Interviewer: What surface does this minibinder cover on its target, a CHY-type domain-containing protein?

The target sequence: MPTIQGFPIDDETRCIHYQQEIDVVAIQFACCGQFYPCYKCHAESVGHEIKTWPKSEFGANAIYCGKCRKTMAISDYLEKGECTHCGTRFNPGCARHYHIYFDV

The starting binder: QSREERNERRLRRLEEAVARGEATLEDARRLIREMAEENRREGRPNDKEDKRFYQRLVDALARNGLSGRAVARMDDREGP

Predicted complex (target, then binder):
């Protein structure tokens, strides 16, 4: 299981920035390979620029589900907005930020 | 002493240690986690005051070179 960096406030990856019941995702960043609850957590933790995942790498298991603690592919996350393992729905507002993490 | 007074004292102590080079990023992460766990045990959601404490600590880390830059807050309802 990956270590969640940044500033999580519980075991389900809610962080100091996003604390709704459905804020249970963490993302592996292409630039450093570490998992953060959100891009703000990343920016506050590191001094380097974000690199997005290229489309050729959307098969990577870079999406962590805070509910079941399993990872899933980027392509499934972008398509479904829910965990492929446990079915928990992620915050639909995450879709406004996909371009921060992925080349979409 | 009140929760606010306790948290203010803990935060001041950690800020001073950060300024002296005696505290780490992990110490700050631990304090944030402890504050949030205390809220959960007491059935209290994190509120606007707790968010101010978190932001103040992140700002102190950034000022002392222990983290990246502080980020302007966005509406929590947008999602990660």
């Amino acid at each position: 299981m990956p270590t969640i960096q940044g500033f999580p406030i519980d075991d389900e990856t809610r962080c100091i920035h996003y604390q709704q019941e459905i804020d249970v995702v963490a993302i592996q960043f292409a630039c450093c390979g570490q998992f953060y609850p959100c891009y703000k957590c990343h920016a506050e933790s590191v001094g380097h620029e974000i690199k997005t995942w290229p489309k050729s790498e959307f098969g990577a298991n870079a999406i962590y589900c805070g509910k079941c603690r399993k990872t899933m592919a980027i392509s499934d996350y972008l398509e479904k907005g829910e965990c492929t393992h446990c079915g928990t729905r992620f915050n639909p507002g995450c879709a406004r930020h996909y371009h921060i993490y992925f080349d979409v | 002493q009140s929760r606010e007074e306790r948290n203010e004292r803990r935060l001041r102590r950690l800020e001073e240690a950060v300024a002296r080079g005696e505290a780490t990023l992990e110490d700050a992460r631990r304090l944030i986690r402890e504050m949030a766990e205390e809220n959960r045990r007491e059935g209290r959601p994190n509120d606007k005051e707790d968010k101010r404490f978190y932001q103040r600590l992140v700002d102190a880390l950034a000022r002392n070179g222990l983290s990246g830059r502080a980020v302007a807050r966005m509406d929590d309802r947008e999602g990660p």

Designer: Two binder helices cover a loop patch around target Phe7, Ile9 and Ile16. The binder's tail passes target Glu44 and ends in a pocket lined by target Tyr18, Asp23, Val25 and Cys38. All structures and binding outcomes here are computed, not measured. Each mutant is compared with the reference, the best design so far.

Interviewer: Would Val58Ala/Gly68Met/Pro80Gly help or hurt the interaction?

Designer: Hurt it badly, by prediction. Val58 normally rests on target Phe7 and Glu44, Gly68 bonds to that glutamate's backbone, and Pro80 occupies the pocket. The mutant cannot be placed reliably, so lost packing is only a plausible cause.

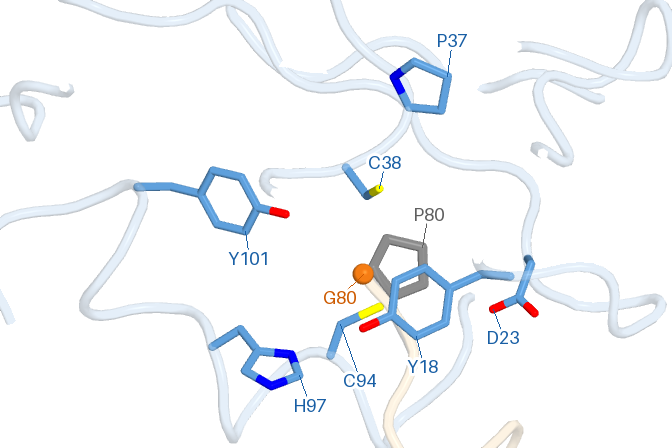
Pro80Gly near target Tyr18, Asp23 and Cys38, with the old side chain gray, the new orange and target residues blue. Dashes in these pictures mark polar contacts in a single prediction; some don't hold up in repeat predictions, and the text doesn't count them.

Interviewer: Would Tyr54Ala/Ser67Ala/Pro80Lys tighten or loosen the grip?

Designer: Loosen it greatly, as modelled. Lys80 adds hydrogen bonds in the pocket and Ala54 still meets target Ile16, but Ser67's bond to target Glu44 disappears. Binder Arg29 also loses target Ile4, Gln5 and Phe7, perhaps outweighing the gains.

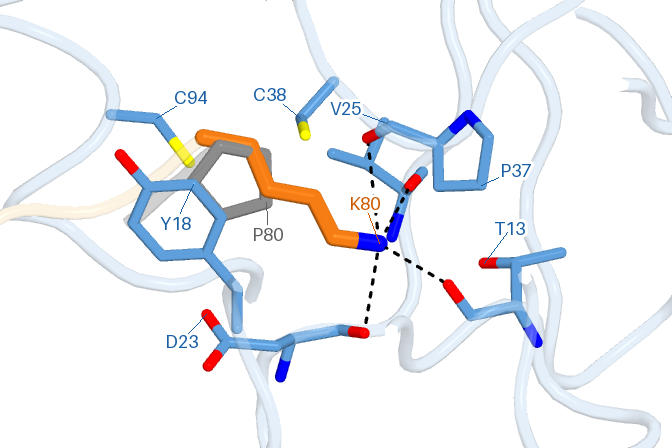
Pro80Lys among target Thr13, Asp23, Val25 and Pro37.

Interviewer: How would binding shift with Gln55Gly/Leu61Glu/Asp76Glu?

Designer: It is predicted to weaken sharply, with no dependable pose. Leu61 lies against target Phe7, where a charge may be unwelcome, and glycine may destabilize the helix.

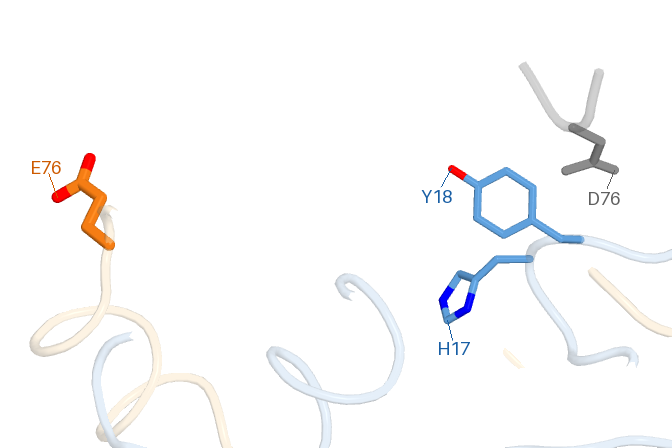
Asp76Glu overlaid on the earlier pose, with target His17 and Tyr18.

Interviewer: How does Arg33Lys/Ala36Leu/Met74Asp look for binding?

Designer: Very poor in the prediction, and its placement is uncertain. The changes put at risk Arg33's salt bridge to target Asp11, Ala36's fit against target Ile9, and Met74's packing with target Tyr39 and Lys40.

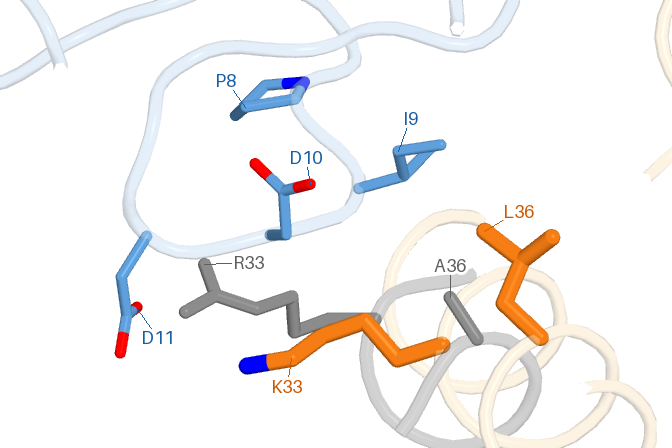
Arg33Lys/Ala36Leu beside target Ile9, Asp10 and Asp11.

Interviewer: Would Leu25Ile/Leu61Met/Gly68Val help or hurt?

Designer: Predicted binding suffers heavily. All three positions keep their contacts, yet binder Arg40 and Ser67 lose hydrogen bonds to the target backbone. Valine might strain a loop that suits glycine, but the local contacts don't explain the drop.

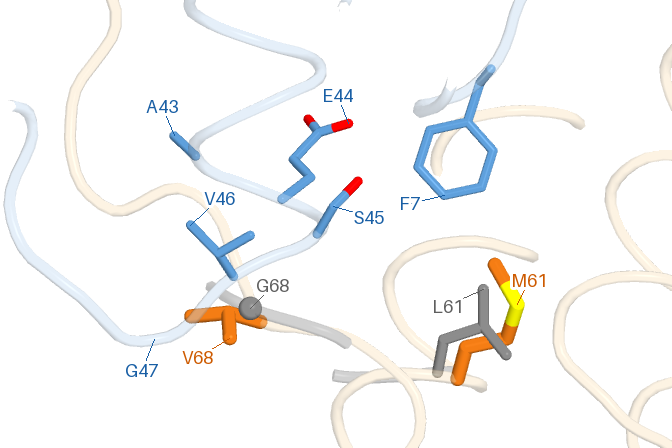
Gly68Val/Leu61Met near target Phe7 and Glu44.

Interviewer: Would Arg33His/Ala36Ile/Asp76Leu tighten or loosen the hold?

Designer: A much looser hold is expected, and no convincing complex emerges. Histidine, shorter and mostly neutral, probably cannot replace the salt bridge to target Asp11, while isoleucine may crowd target Ile9.

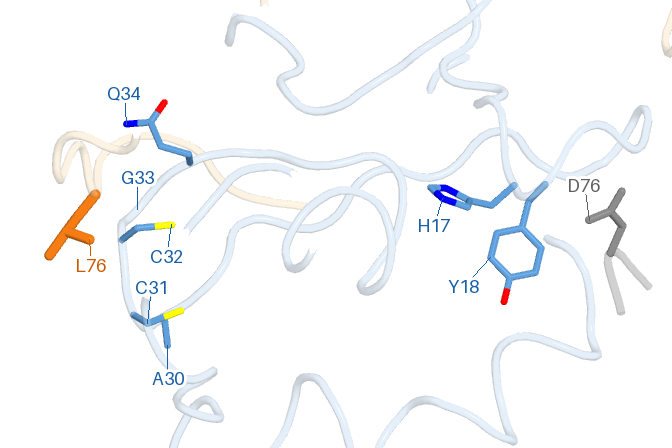
Asp76Leu overlaid on the earlier pose, with target His17, Tyr18 and Cys31.

Interviewer: How would binding respond to Arg29Val/Arg33His/Arg77Leu?

Designer: Modelled binding falls steeply, leaving the pose unresolved. Besides giving up Arg33, this mutant removes the Arg29 side chain, whose hydrogen bonds to the backbone of target Ile4 and Gly6 valine cannot supply.

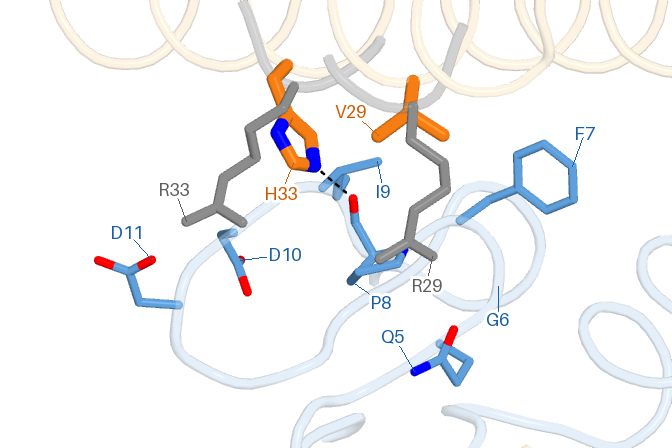
Arg29Val/Arg33His along target Gln5 through Asp11.

Interviewer: How does Tyr54Gln/Ala70Tyr/Arg77His look?

Designer: Poor; computed binding deteriorates greatly. Tyr54's packing against target Ile16 goes, none of the new residues finds a lasting partner, and binder Arg29 loses part of its hold.

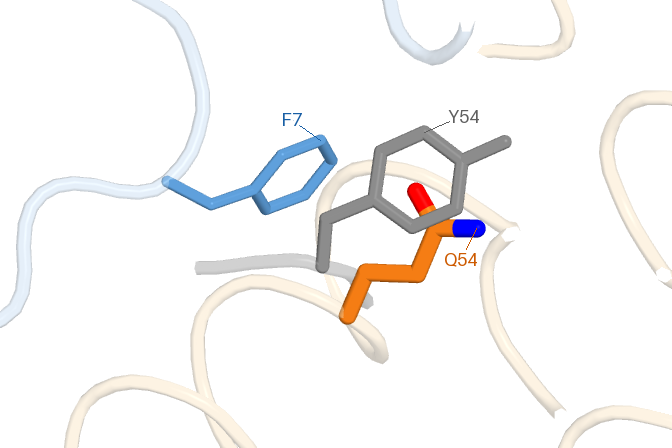
Tyr54Gln near target Phe7, with the old binder overlaid on the new pose.

Interviewer: Would Asn46Phe/Ser67Ala/Ala70Pro help or hurt?

Designer: Help, the prediction says, and all three changes enter the reference. Asn46 only grazes the target, whereas Phe46 settles against target Ile9, Ile16 and Gln19. Ala67 and Pro70 make little contact, so covering those hydrophobic isoleucines is the likeliest gain, though no mutant isolates it.

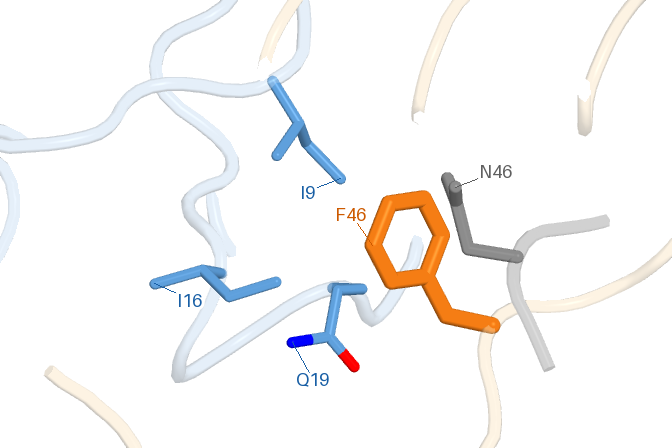
Asn46Phe beside target Ile9, Ile16 and Gln19.

Interviewer: Would Ala28Leu/Arg33Lys/Asp75Leu tighten or loosen the grip?

Designer: Loosen it severely, as modelled, and the binder sits differently. Leu28 reaches target Ile16, but Lys33 keeps none of arginine's contacts, suggesting that positive charge alone may not suffice.

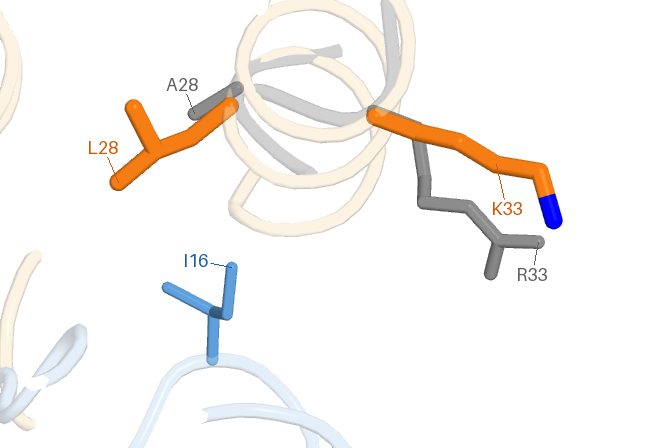
Arg33Lys/Ala28Leu with target Ile16, the old binder overlaid on the new pose.

Interviewer: How would binding shift with Glu22Thr/Gln55Tyr/Pro80Lys?

Designer: It is predicted to strengthen, making this the reference. Like proline, Lys80 packs into the pocket, but it also hydrogen-bonds to the backbone of target Thr13, Asp23, Val25 and Pro37. Backbone carbonyls plausibly suit its charged tip. Tyr55 brushes target His17 and Glu44, while Thr22 has no stable contact.

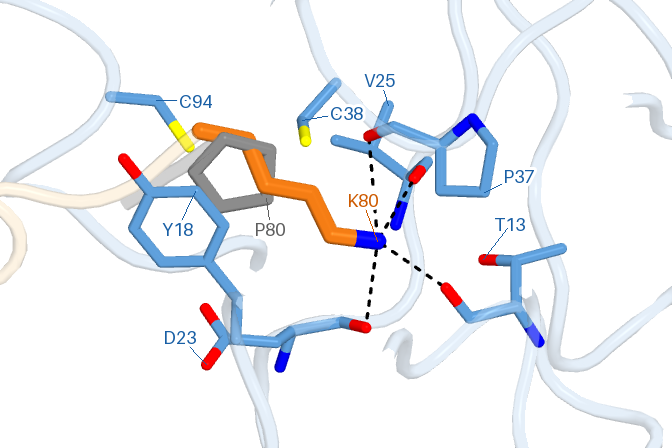
Pro80Lys among target Thr13, Tyr18, Asp23, Val25 and Pro37.

Interviewer: How does Leu25Thr/Met35Val/Asp75Met look?

Designer: Unremarkable, with predicted binding about unchanged, so the reference stays. Thr25 keeps target Ser45 but loses target Phe7, as do binder Arg29 and Val58. The contacts don't show why this costs so little.

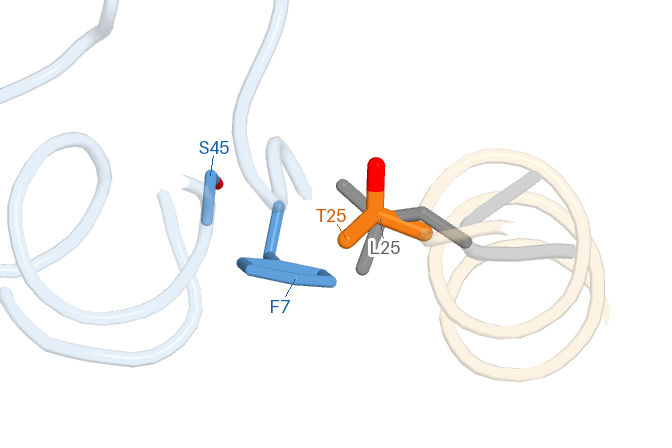
Leu25Thr beside target Phe7 and Ser45.

Interviewer: Would Leu25Gln/Arg33Leu/Asp76Tyr help or hurt?

Designer: It is expected to hurt a great deal. Gln25 gains a hydrogen bond to target Ser45, but that apparently cannot offset losing the salt bridges from Arg33 to target Asp11 and from Asp76 to target Lys40.

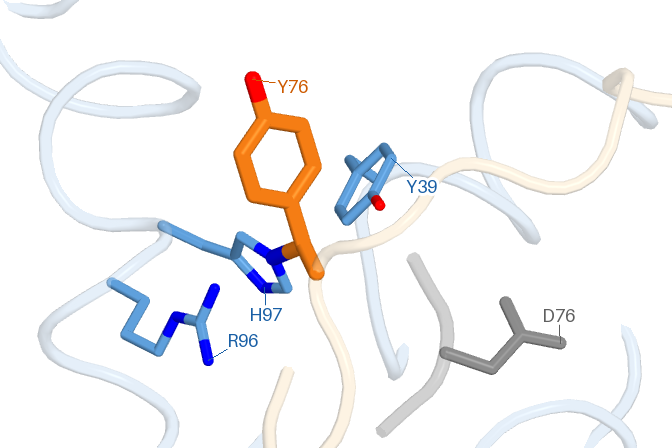
Asp76Tyr with target Tyr39, Arg96 and His97, the old binder overlaid on the new pose.

Interviewer: Would Val18Ile/Lys48Glu/Tyr54Ala tighten or loosen the hold?

Designer: Tighten it, by prediction, and all three carry forward. Tyr54 in the reference touches target Phe7, Ile16, His17 and Glu44; alanine keeps only the isoleucine. However, binder Ile32 regains target Ile16, and binder Lys51 bonds to the backbone of target His17. A smaller side chain may let its neighbours approach, though Ile18 and Glu48 could contribute indirectly.

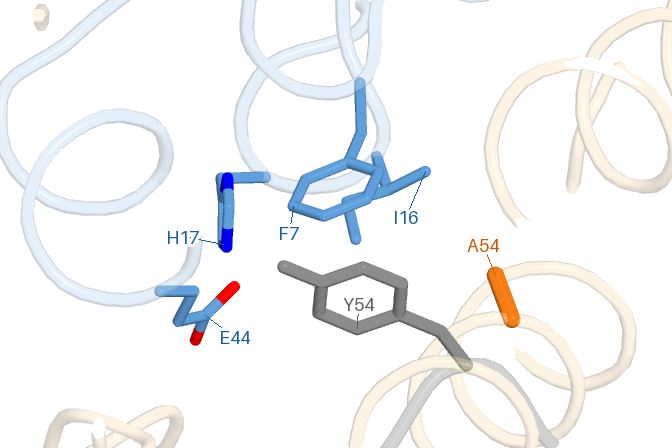
Tyr54Ala among target Phe7, Ile16, His17 and Glu44.

Interviewer: How would binding shift with Phe46Tyr/Phe53Lys/Lys80Pro?

Designer: Computed binding weakens drastically, in an altered pose. Tyr46 meets target Phe7 and Pro8 instead of the isoleucines, perhaps because its hydroxyl needs a partner, and Pro80 forfeits lysine's hydrogen bonds.

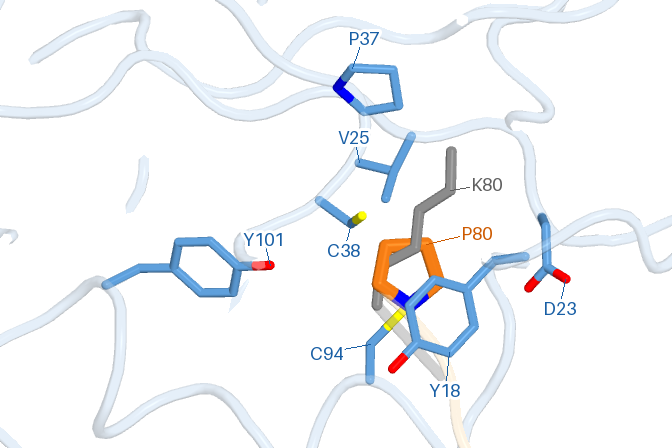
Lys80Pro among target Tyr18, Asp23, Val25 and Cys38.

Interviewer: How does Val58Ile/Pro70Glu/Lys80Pro look?

Designer: Poor; predicted binding declines. Ile58 keeps valine's partners, and Glu70 finds none. Pro80 again packs without hydrogen bonds, and binder Lys51 lets go of target His17; both losses probably contribute.

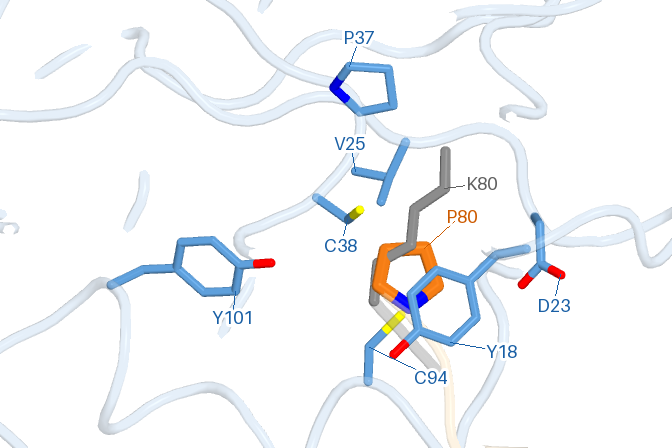
Lys80Pro with target Asp23, Val25, Pro37 and Cys94.

Interviewer: Which design comes out best?

Designer: The one combining Asn46Phe/Ser67Ala/Ala70Pro, Glu22Thr/Gln55Tyr/Pro80Lys and Val18Ile/Lys48Glu/Tyr54Ala. It has a confidently modelled interface and is predicted to bind far better than the start.

Its sequence: QSREERNERRLRRLEEAIARGTATLEDARRLIREMAEENRREGRPFDEEDKRFAYRLVDALARNGLAGRPVARMDDREGK

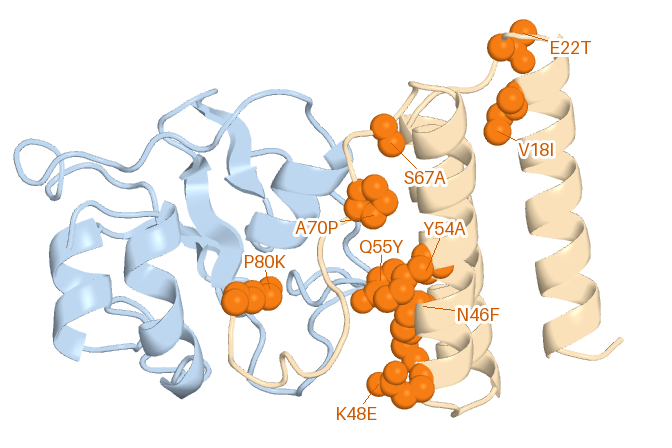
The final complex, with the target pale blue, the binder pale orange and side chains that differ from the start as orange spheres.

Interviewer: What does this target want from a binder?

Designer: The predictions favor hydrophobic cover over target Phe7, Ile9 and Ile16, from binder Ile32, Phe46 and Val58, with small alanines at 36 and 54. Around that patch, binder Arg29, Arg40 and Lys51 bond to the target backbone, and Arg33 pairs with target Asp11. In the tail, they favor Gly68 against target Glu44, an acid at 76 for target Lys40, and lysine at 80 for the pocket.

They disfavor returning to proline at 80 or replacing Arg33, although neither change appears alone. Context matters too: Tyr54Ala/Ser67Ala/Pro80Lys fares very badly on the starting binder, yet all three belong to the best design. So avoid gaining the pocket at the expense of the arginines' hold on the target loop; the predictions favor keeping both.